Designing a nanobody against UPF0235 protein DCL60_01710

How can a binder cover exposed hydrocarbon side chains while also satisfying the charged and polar groups beside them? That is the problem on UPF0235 protein DCL60_01710 from an Armatimonadota bacterium, where valine and leucine on a strand lie near aspartate, serine, glutamine and lysine. All structures and outcomes here are computed predictions, and none comes from an assay.

Target sequence: MVVSGMSDSVKLKVRVNPRSSVNRVTGWQGGTLSVKLTAPPVEGAANKACIEFLAKVLGVKKSQLVLLSGTTSREKIFQVDGLSHEELRRRINSAC

Starting nanobody: QVQLVESGGGSVQAGGSLRLSCAASGVTSRINREGWFRQAPGKQREFVAAIALRNGSTYYADSVKGRFTITRDNAKNTMYLQMDSLKPEDTAVYYCNALAYDSRGNLDTYWGQGTQVTVSS

Modelled complex:
Amino acid sequence: MVVSGMSDSVKLKVRVNPRSSVNRVTGWQGGTLSVKLTAPPVEGAANKACIEFLAKVLGVKKSQLVLLSGTTSREKIFQVDGLSHEELRRRINSAC
Amino acid sequence: QVQLVESGGGSVQAGGSLRLSCAASGVTSRINREGWFRQAPGKQREFVAAIALRNGSTYYADSVKGRFTITRDNAKNTMYLQMDSLKPEDTAVYYCNALAYDSRGNLDTYWGQGTQVTVSS
């Protein structure tokens, strides 16, 4: 019996470069995903923009993407529910 | 369809404790994950804690780690959030949330109506 995907939840480390001209995934730097966001580094706004952008890139609902750490930091750790590690990487790589 | 009903909110002094409950009903066998989010006035809704139903794994936002504990009574389909060492910053409407697979295998999200928690200094 195959139960692949039953514990679909994966951590995603992200480094955010705010105040960019465009929202864009710029690539992987080691195990950390680098992204550019247009949002200013204002309390809450950057986090909301990051979640909205990553949800679109990953094709998931915003509630599947939860911020574990980095509320006030450019380096953030998210938990992504409902995707395997392989699927997450595949979707991100398609966006690059 | 999953329906979620929160209870246990209220007012408490800083340093105090509250326990929130979230009873799930409907097609609960397809629930993948349950969790808590909160929203303070004028702020964005933020993640608090979650529990994966398959293996019981829990995860927390850094802001509540060590103070809040999420548990689940699978027989009652009820999730709990024990909130200890409460701070005025924890004041918010707390929402329970579930991710559940629909008949097509897609994850849908479900929300409760929210329960107010107020922490006075």

Numbering runs sequentially along each chain, without an antibody scheme. Every change is made in the nanobody, and each step is compared with the running best, initially the starting design.

1. Q: What does L107I in CDR3 do? A: The design ranks far worse. L107 only grazes target K61, Q64 and G82, yet with isoleucine no reliable pose emerges. Branching nearer the backbone may disturb the loop in this sequence, but such light contacts do not explain the loss.

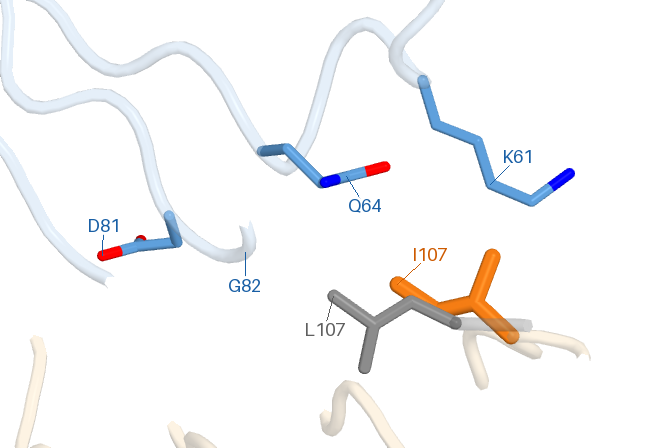
L107I is overlaid on the earlier pose near target K61, Q64, D81 and G82, with the old side chain gray, the new one orange and target residues blue. These views use one predicted model apiece and draw its polar contacts as dashes; the description keeps to bonds found in a majority of the models.

2. Q: How does T109D in CDR3 fare? A: Computed binding goes down. T109 rests against target K61 and hydrogen-bonds to target S63. Aspartate might seem a natural partner for the lysine, but the nanobody adopts another pose, where D109 touches and hydrogen-bonds to target T71.

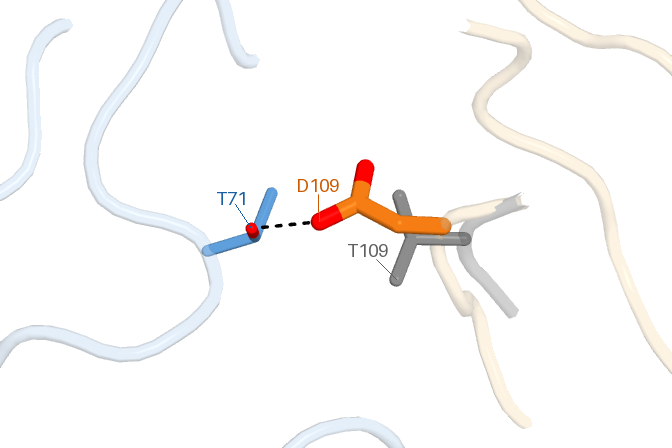
T109D appears beside target T71, with the old binder overlaid on the new pose.

3. Q: What follows from N97T+Y101T, both in CDR3? A: This is expected to be a much weaker binder. N97 brushes target S63 and Y101 brushes target G5, while the variant cannot be placed with confidence. Either threonine could alter the loop's shape, and this step cannot separate them.

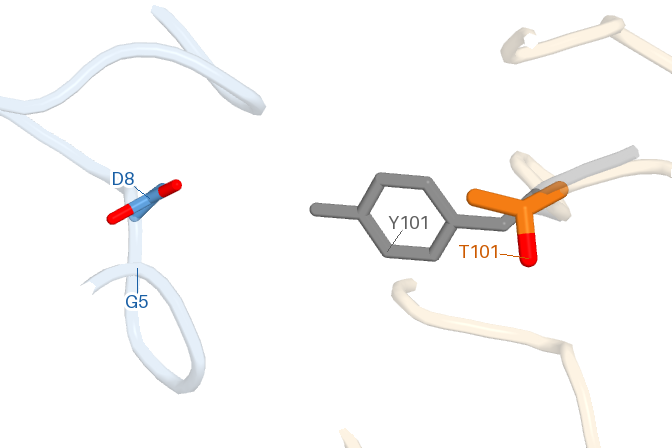
Y101T is overlaid on the earlier pose near target G5 and D8.

4. Q: What about N32L+T109D, in CDR1 and CDR3? A: The pair ranks better and becomes the running best. Position 32 trades a faint contact with target M6 for one with target G82. D109 keeps threonine's contact with target K61 and hydrogen bond to target S63, and framework F47 gains contact with target L68. Since T109D alone ranks worse, L32 may help preserve a pose that suits aspartate, although N32L is never tested alone.

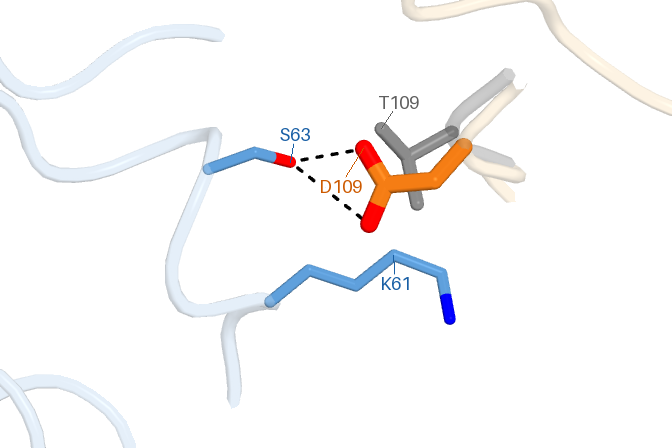
T109D is shown with target K61 and S63.

5. Q: How does Y59R in CDR2 affect the design? A: Computed binding drops sharply, and the pose becomes uncertain. Y59 lies against target V66, Q79 and D81 and hydrogen-bonds to that aspartate. Arginine could in principle pair with the acid, but it probably cannot reproduce the ring's fit.

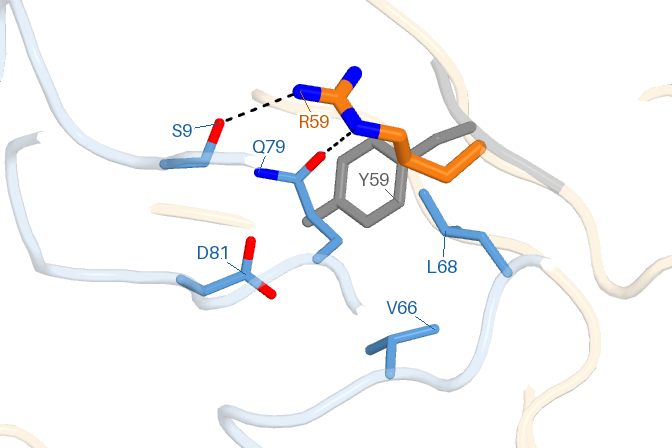
Y59R is shown with target V66, L68, Q79 and D81.

6. Q: And Y59H at the same position? A: It ranks far worse, with no dependable pose. Histidine is aromatic but shorter and more polar than tyrosine, so it may be unable to cover target V66 and reach target D81 together.

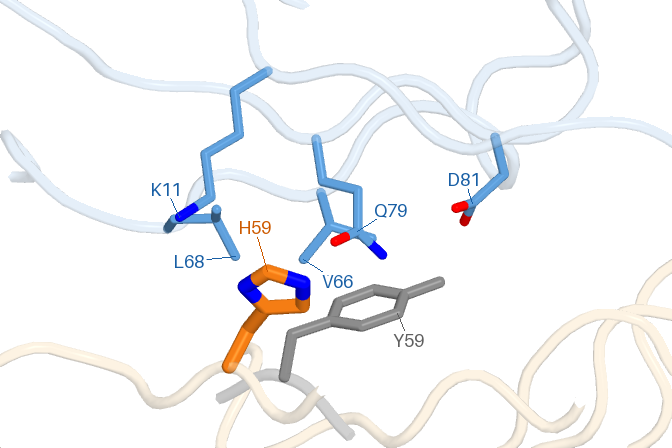
Y59H appears among target V66, L68, Q79 and D81.

7. Q: What happens with Y101F in CDR3? A: A much weaker binder is expected. Y101 only skims target V2 and G5, yet removing its hydroxyl leaves no trustworthy pose. These contacts do not account for so large an effect.

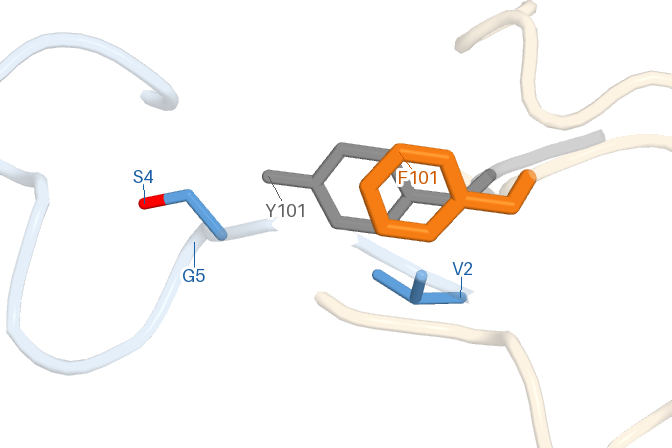
Y101F is overlaid on the earlier pose near target V2, S4 and G5.

8. Q: What does E34M in CDR1 do? A: Computed binding goes up, and M34 is carried forward. Neither glutamate nor methionine makes lasting contact with the target. The benefit is presumably indirect, perhaps from removing a charge or supporting neighboring binder R33, which forms a salt bridge with target D81.

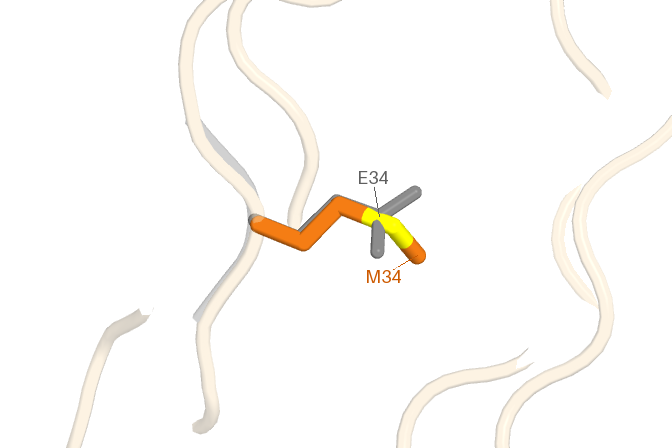
E34M is shown with no target residue close enough to draw.

9. Q: How does L107I in CDR3 fare on the current running best? A: It ranks better and is kept. L107 now sits against target Q64, and isoleucine retains that contact while adding target G82, though binder L32 loses contact with target D8. The same change ranks far worse in step 1, so the intervening changes appear to create a setting that suits isoleucine's shape.

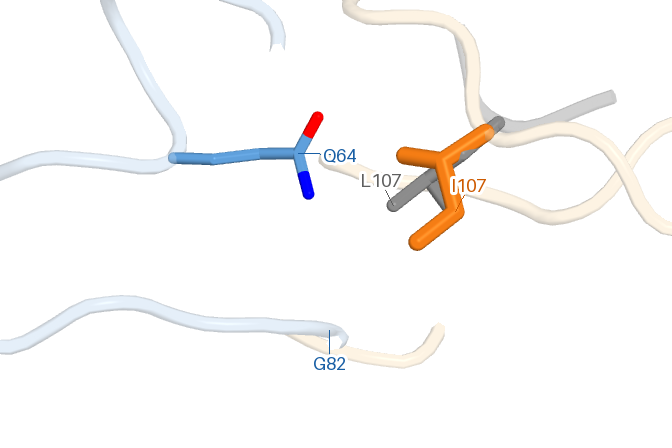
L107I is shown with target Q64 and G82.

10. Q: What is the effect of D109W in CDR3? A: Computed binding falls steeply. D109 contacts target K61 and hydrogen-bonds to target S63. Tryptophan, in a different pose, leans on target K56 and hydrogen-bonds to its backbone. The bulky ring probably does not fit the original polar site.

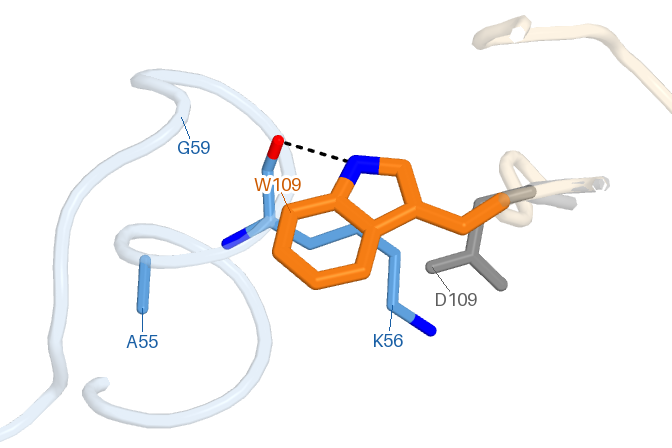
D109W appears near target A55, K56 and G59, with the old binder overlaid on the new pose.

11. Q: Where does R54I in CDR2 leave the design? A: It ranks about the same and is not kept. R54 has no persistent target partner, whereas isoleucine meets target G5, and binder Y101 gains a hydrogen bond to the backbone of target M6. Added contacts need not raise predicted affinity.

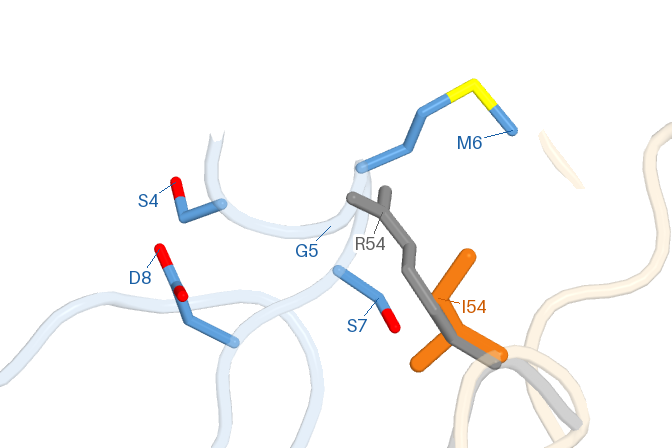
R54I is shown beside target S4, G5, M6, S7 and D8.

12. Q: What comes of N106G+D109T in CDR3? A: The variant ranks far worse and binds in another modelled pose. N106 has no regular target contact, while G106 grazes target V22 and N23. Position 109 leaves target K61 and S63 for target K56. Glycine's flexibility, the lost charge, or both could be responsible.

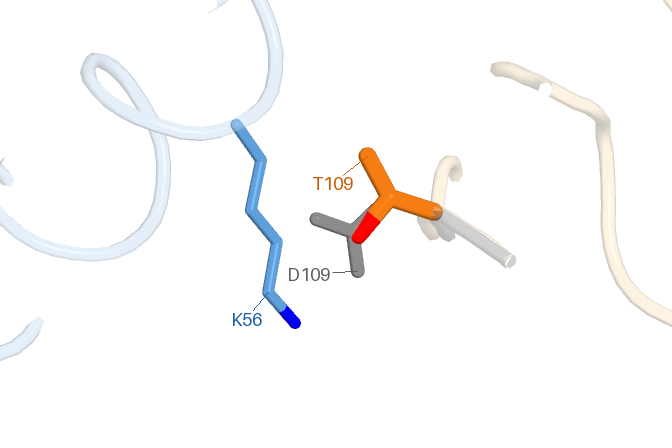
D109T appears beside target K56, with the old binder overlaid on the new pose.

13. Q: How does R54Q in CDR2 compare? A: Computed binding is essentially unchanged, so R54 stays. Unlike arginine, glutamine touches and hydrogen-bonds to target S7, and binder Q44 gains contact with target G44. Together with step 11, this suggests that reaching the target's N-terminal segment from here adds little.

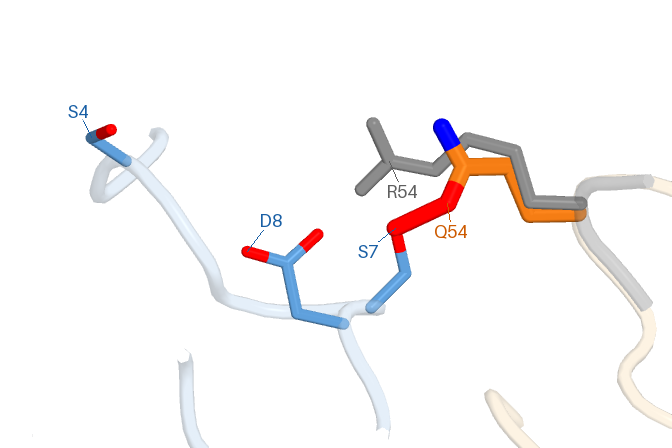
R54Q is shown with target S4, S7 and D8.

14. Q: What does L32V+L99H, in CDR1 and CDR3, produce? A: The result is expected to be a far weaker binder and has no reliable pose. L32 only brushes target G82, whereas L99 presses against target Q64. A polar ring might fit poorly there, but valine's share of the loss is unknown.

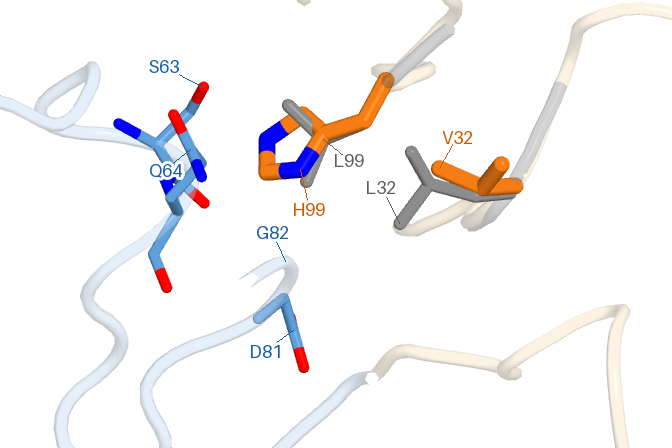
L32V+L99H is overlaid on the earlier pose near target S63, Q64, D81 and G82.

15. Q: What about N55H in CDR2? A: The ranking hardly moves, and the running best stands. Neither side chain engages the target consistently, which plausibly explains the tolerance.

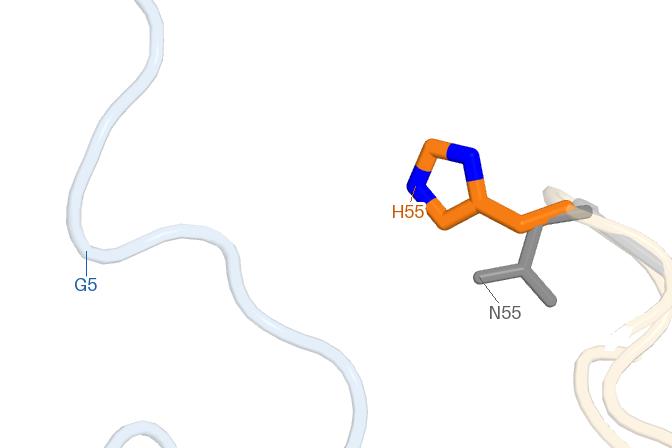
N55H is shown near target G5.

16. Q: How does Y101D in CDR3 turn out? A: Computed binding goes far down, leaving no credible pose. Y101 has no stable target contact in the running best, so the interface offers no explanation. Every variant lacking this tyrosine ranks far worse, suggesting that it may help organize CDR3.

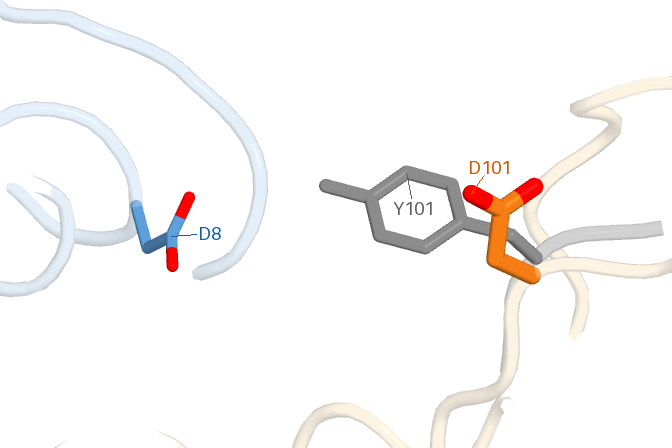
Y101D is overlaid on the earlier pose near target D8.

17. Q: What does L99I in CDR3 do? A: It ranks worse. Both isomers sit against target Q64, and binder D108 even gains a salt bridge with target K61. The contacts alone do not explain the decline, though leucine's shape may fit this position better.

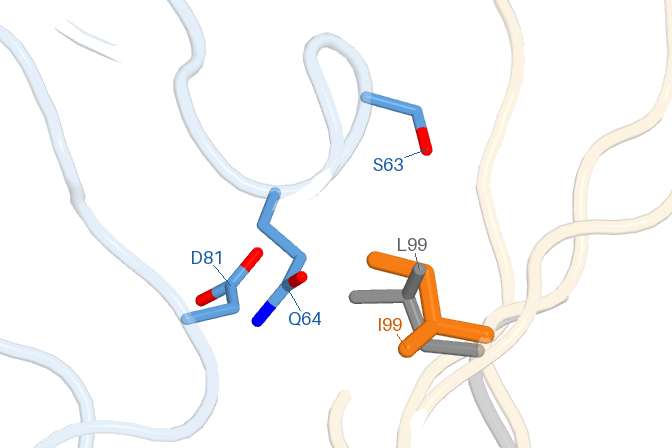
L99I is shown with target S63, Q64 and D81.

18. Q: What follows from Y59D in CDR2? A: A much weaker binder is expected, and its placement is uncertain. Y59 spans target V66, L68, Q79 and D81 and hydrogen-bonds to the last. Aspartate removes both the ring and the hydrogen-bond donor, and probably repels target D81.

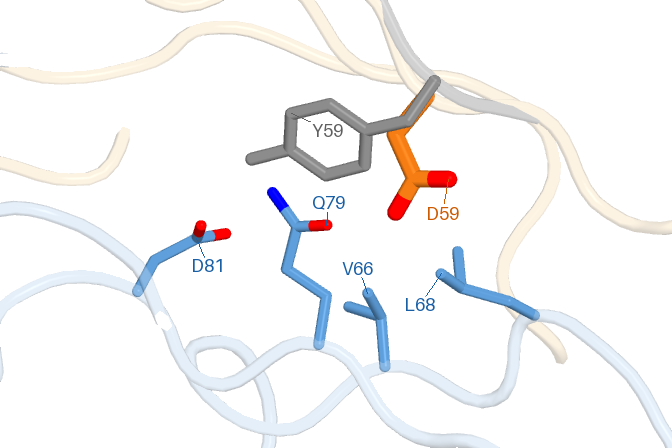
Y59D is overlaid on the earlier pose near target V66, L68, Q79 and D81.

19. Q: How does L99K+D108E in CDR3 fare? A: It ranks far worse, without a convincing pose. Beforehand, L99 rests on target Q64 and D108 lightly touches target K61. Burying lysine's charge could be costly, but the two changes are not tested separately.

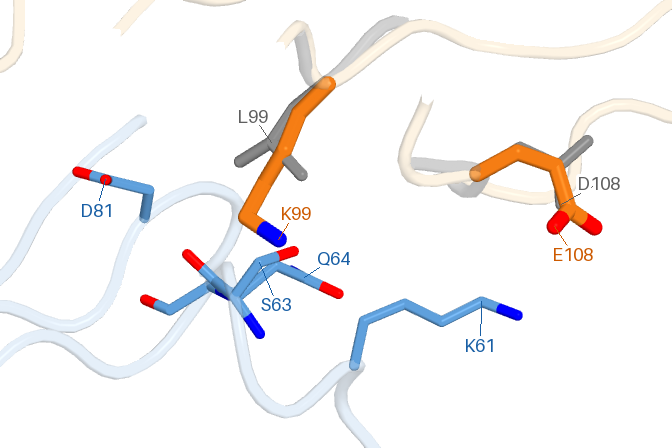
L99K+D108E is overlaid on the earlier pose near target K61, S63, Q64 and D81.

The best design overall carries N32L+E34M+L107I+T109D. It ranks far better than the start, and its interface is predicted with confidence.

Final nanobody: QVQLVESGGGSVQAGGSLRLSCAASGVTSRILRMGWFRQAPGKQREFVAAIALRNGSTYYADSVKGRFTITRDNAKNTMYLQMDSLKPEDTAVYYCNALAYDSRGNIDDYWGQGTQVTVSS

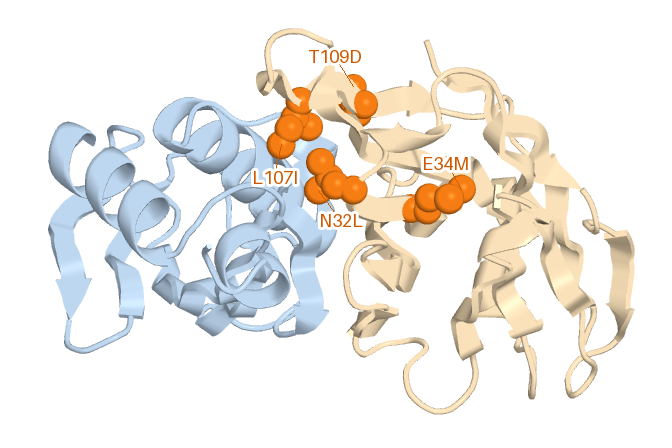
The final complex shows the target in pale blue and the binder in pale orange, with side chains that differ from the start as orange spheres.

The predictions favor aromatic cover for the target's hydrophobic strand, with polar partners around it. Binder F37 contacts target S63 and V66, F47 covers target V66 and L68, and W111 meets target S63. Binder D62 makes a backbone-to-backbone hydrogen bond with target L68, R33 links target D81 and the backbone of target S63, and Q44 rests on target K48. These positions are never varied, so their roles rest on the modelled structure alone.

Among the binder positions tested, the predictions favor tyrosine at 59, which combines a broad ring with a hydrogen bond to target D81, and leucine at 99 against target Q64. They favor a small acidic residue at 109, beside target K61 and S63, when L32 accompanies it, and isoleucine at 107 once L32, M34 and D109 are present. Y101 is worth keeping despite its sparse contacts, while the changes tried at 54 and 55 matter little. The things to avoid are charge or a smaller ring at 59, bulk at 109, and replacing L99 or Y101 even with a close relative.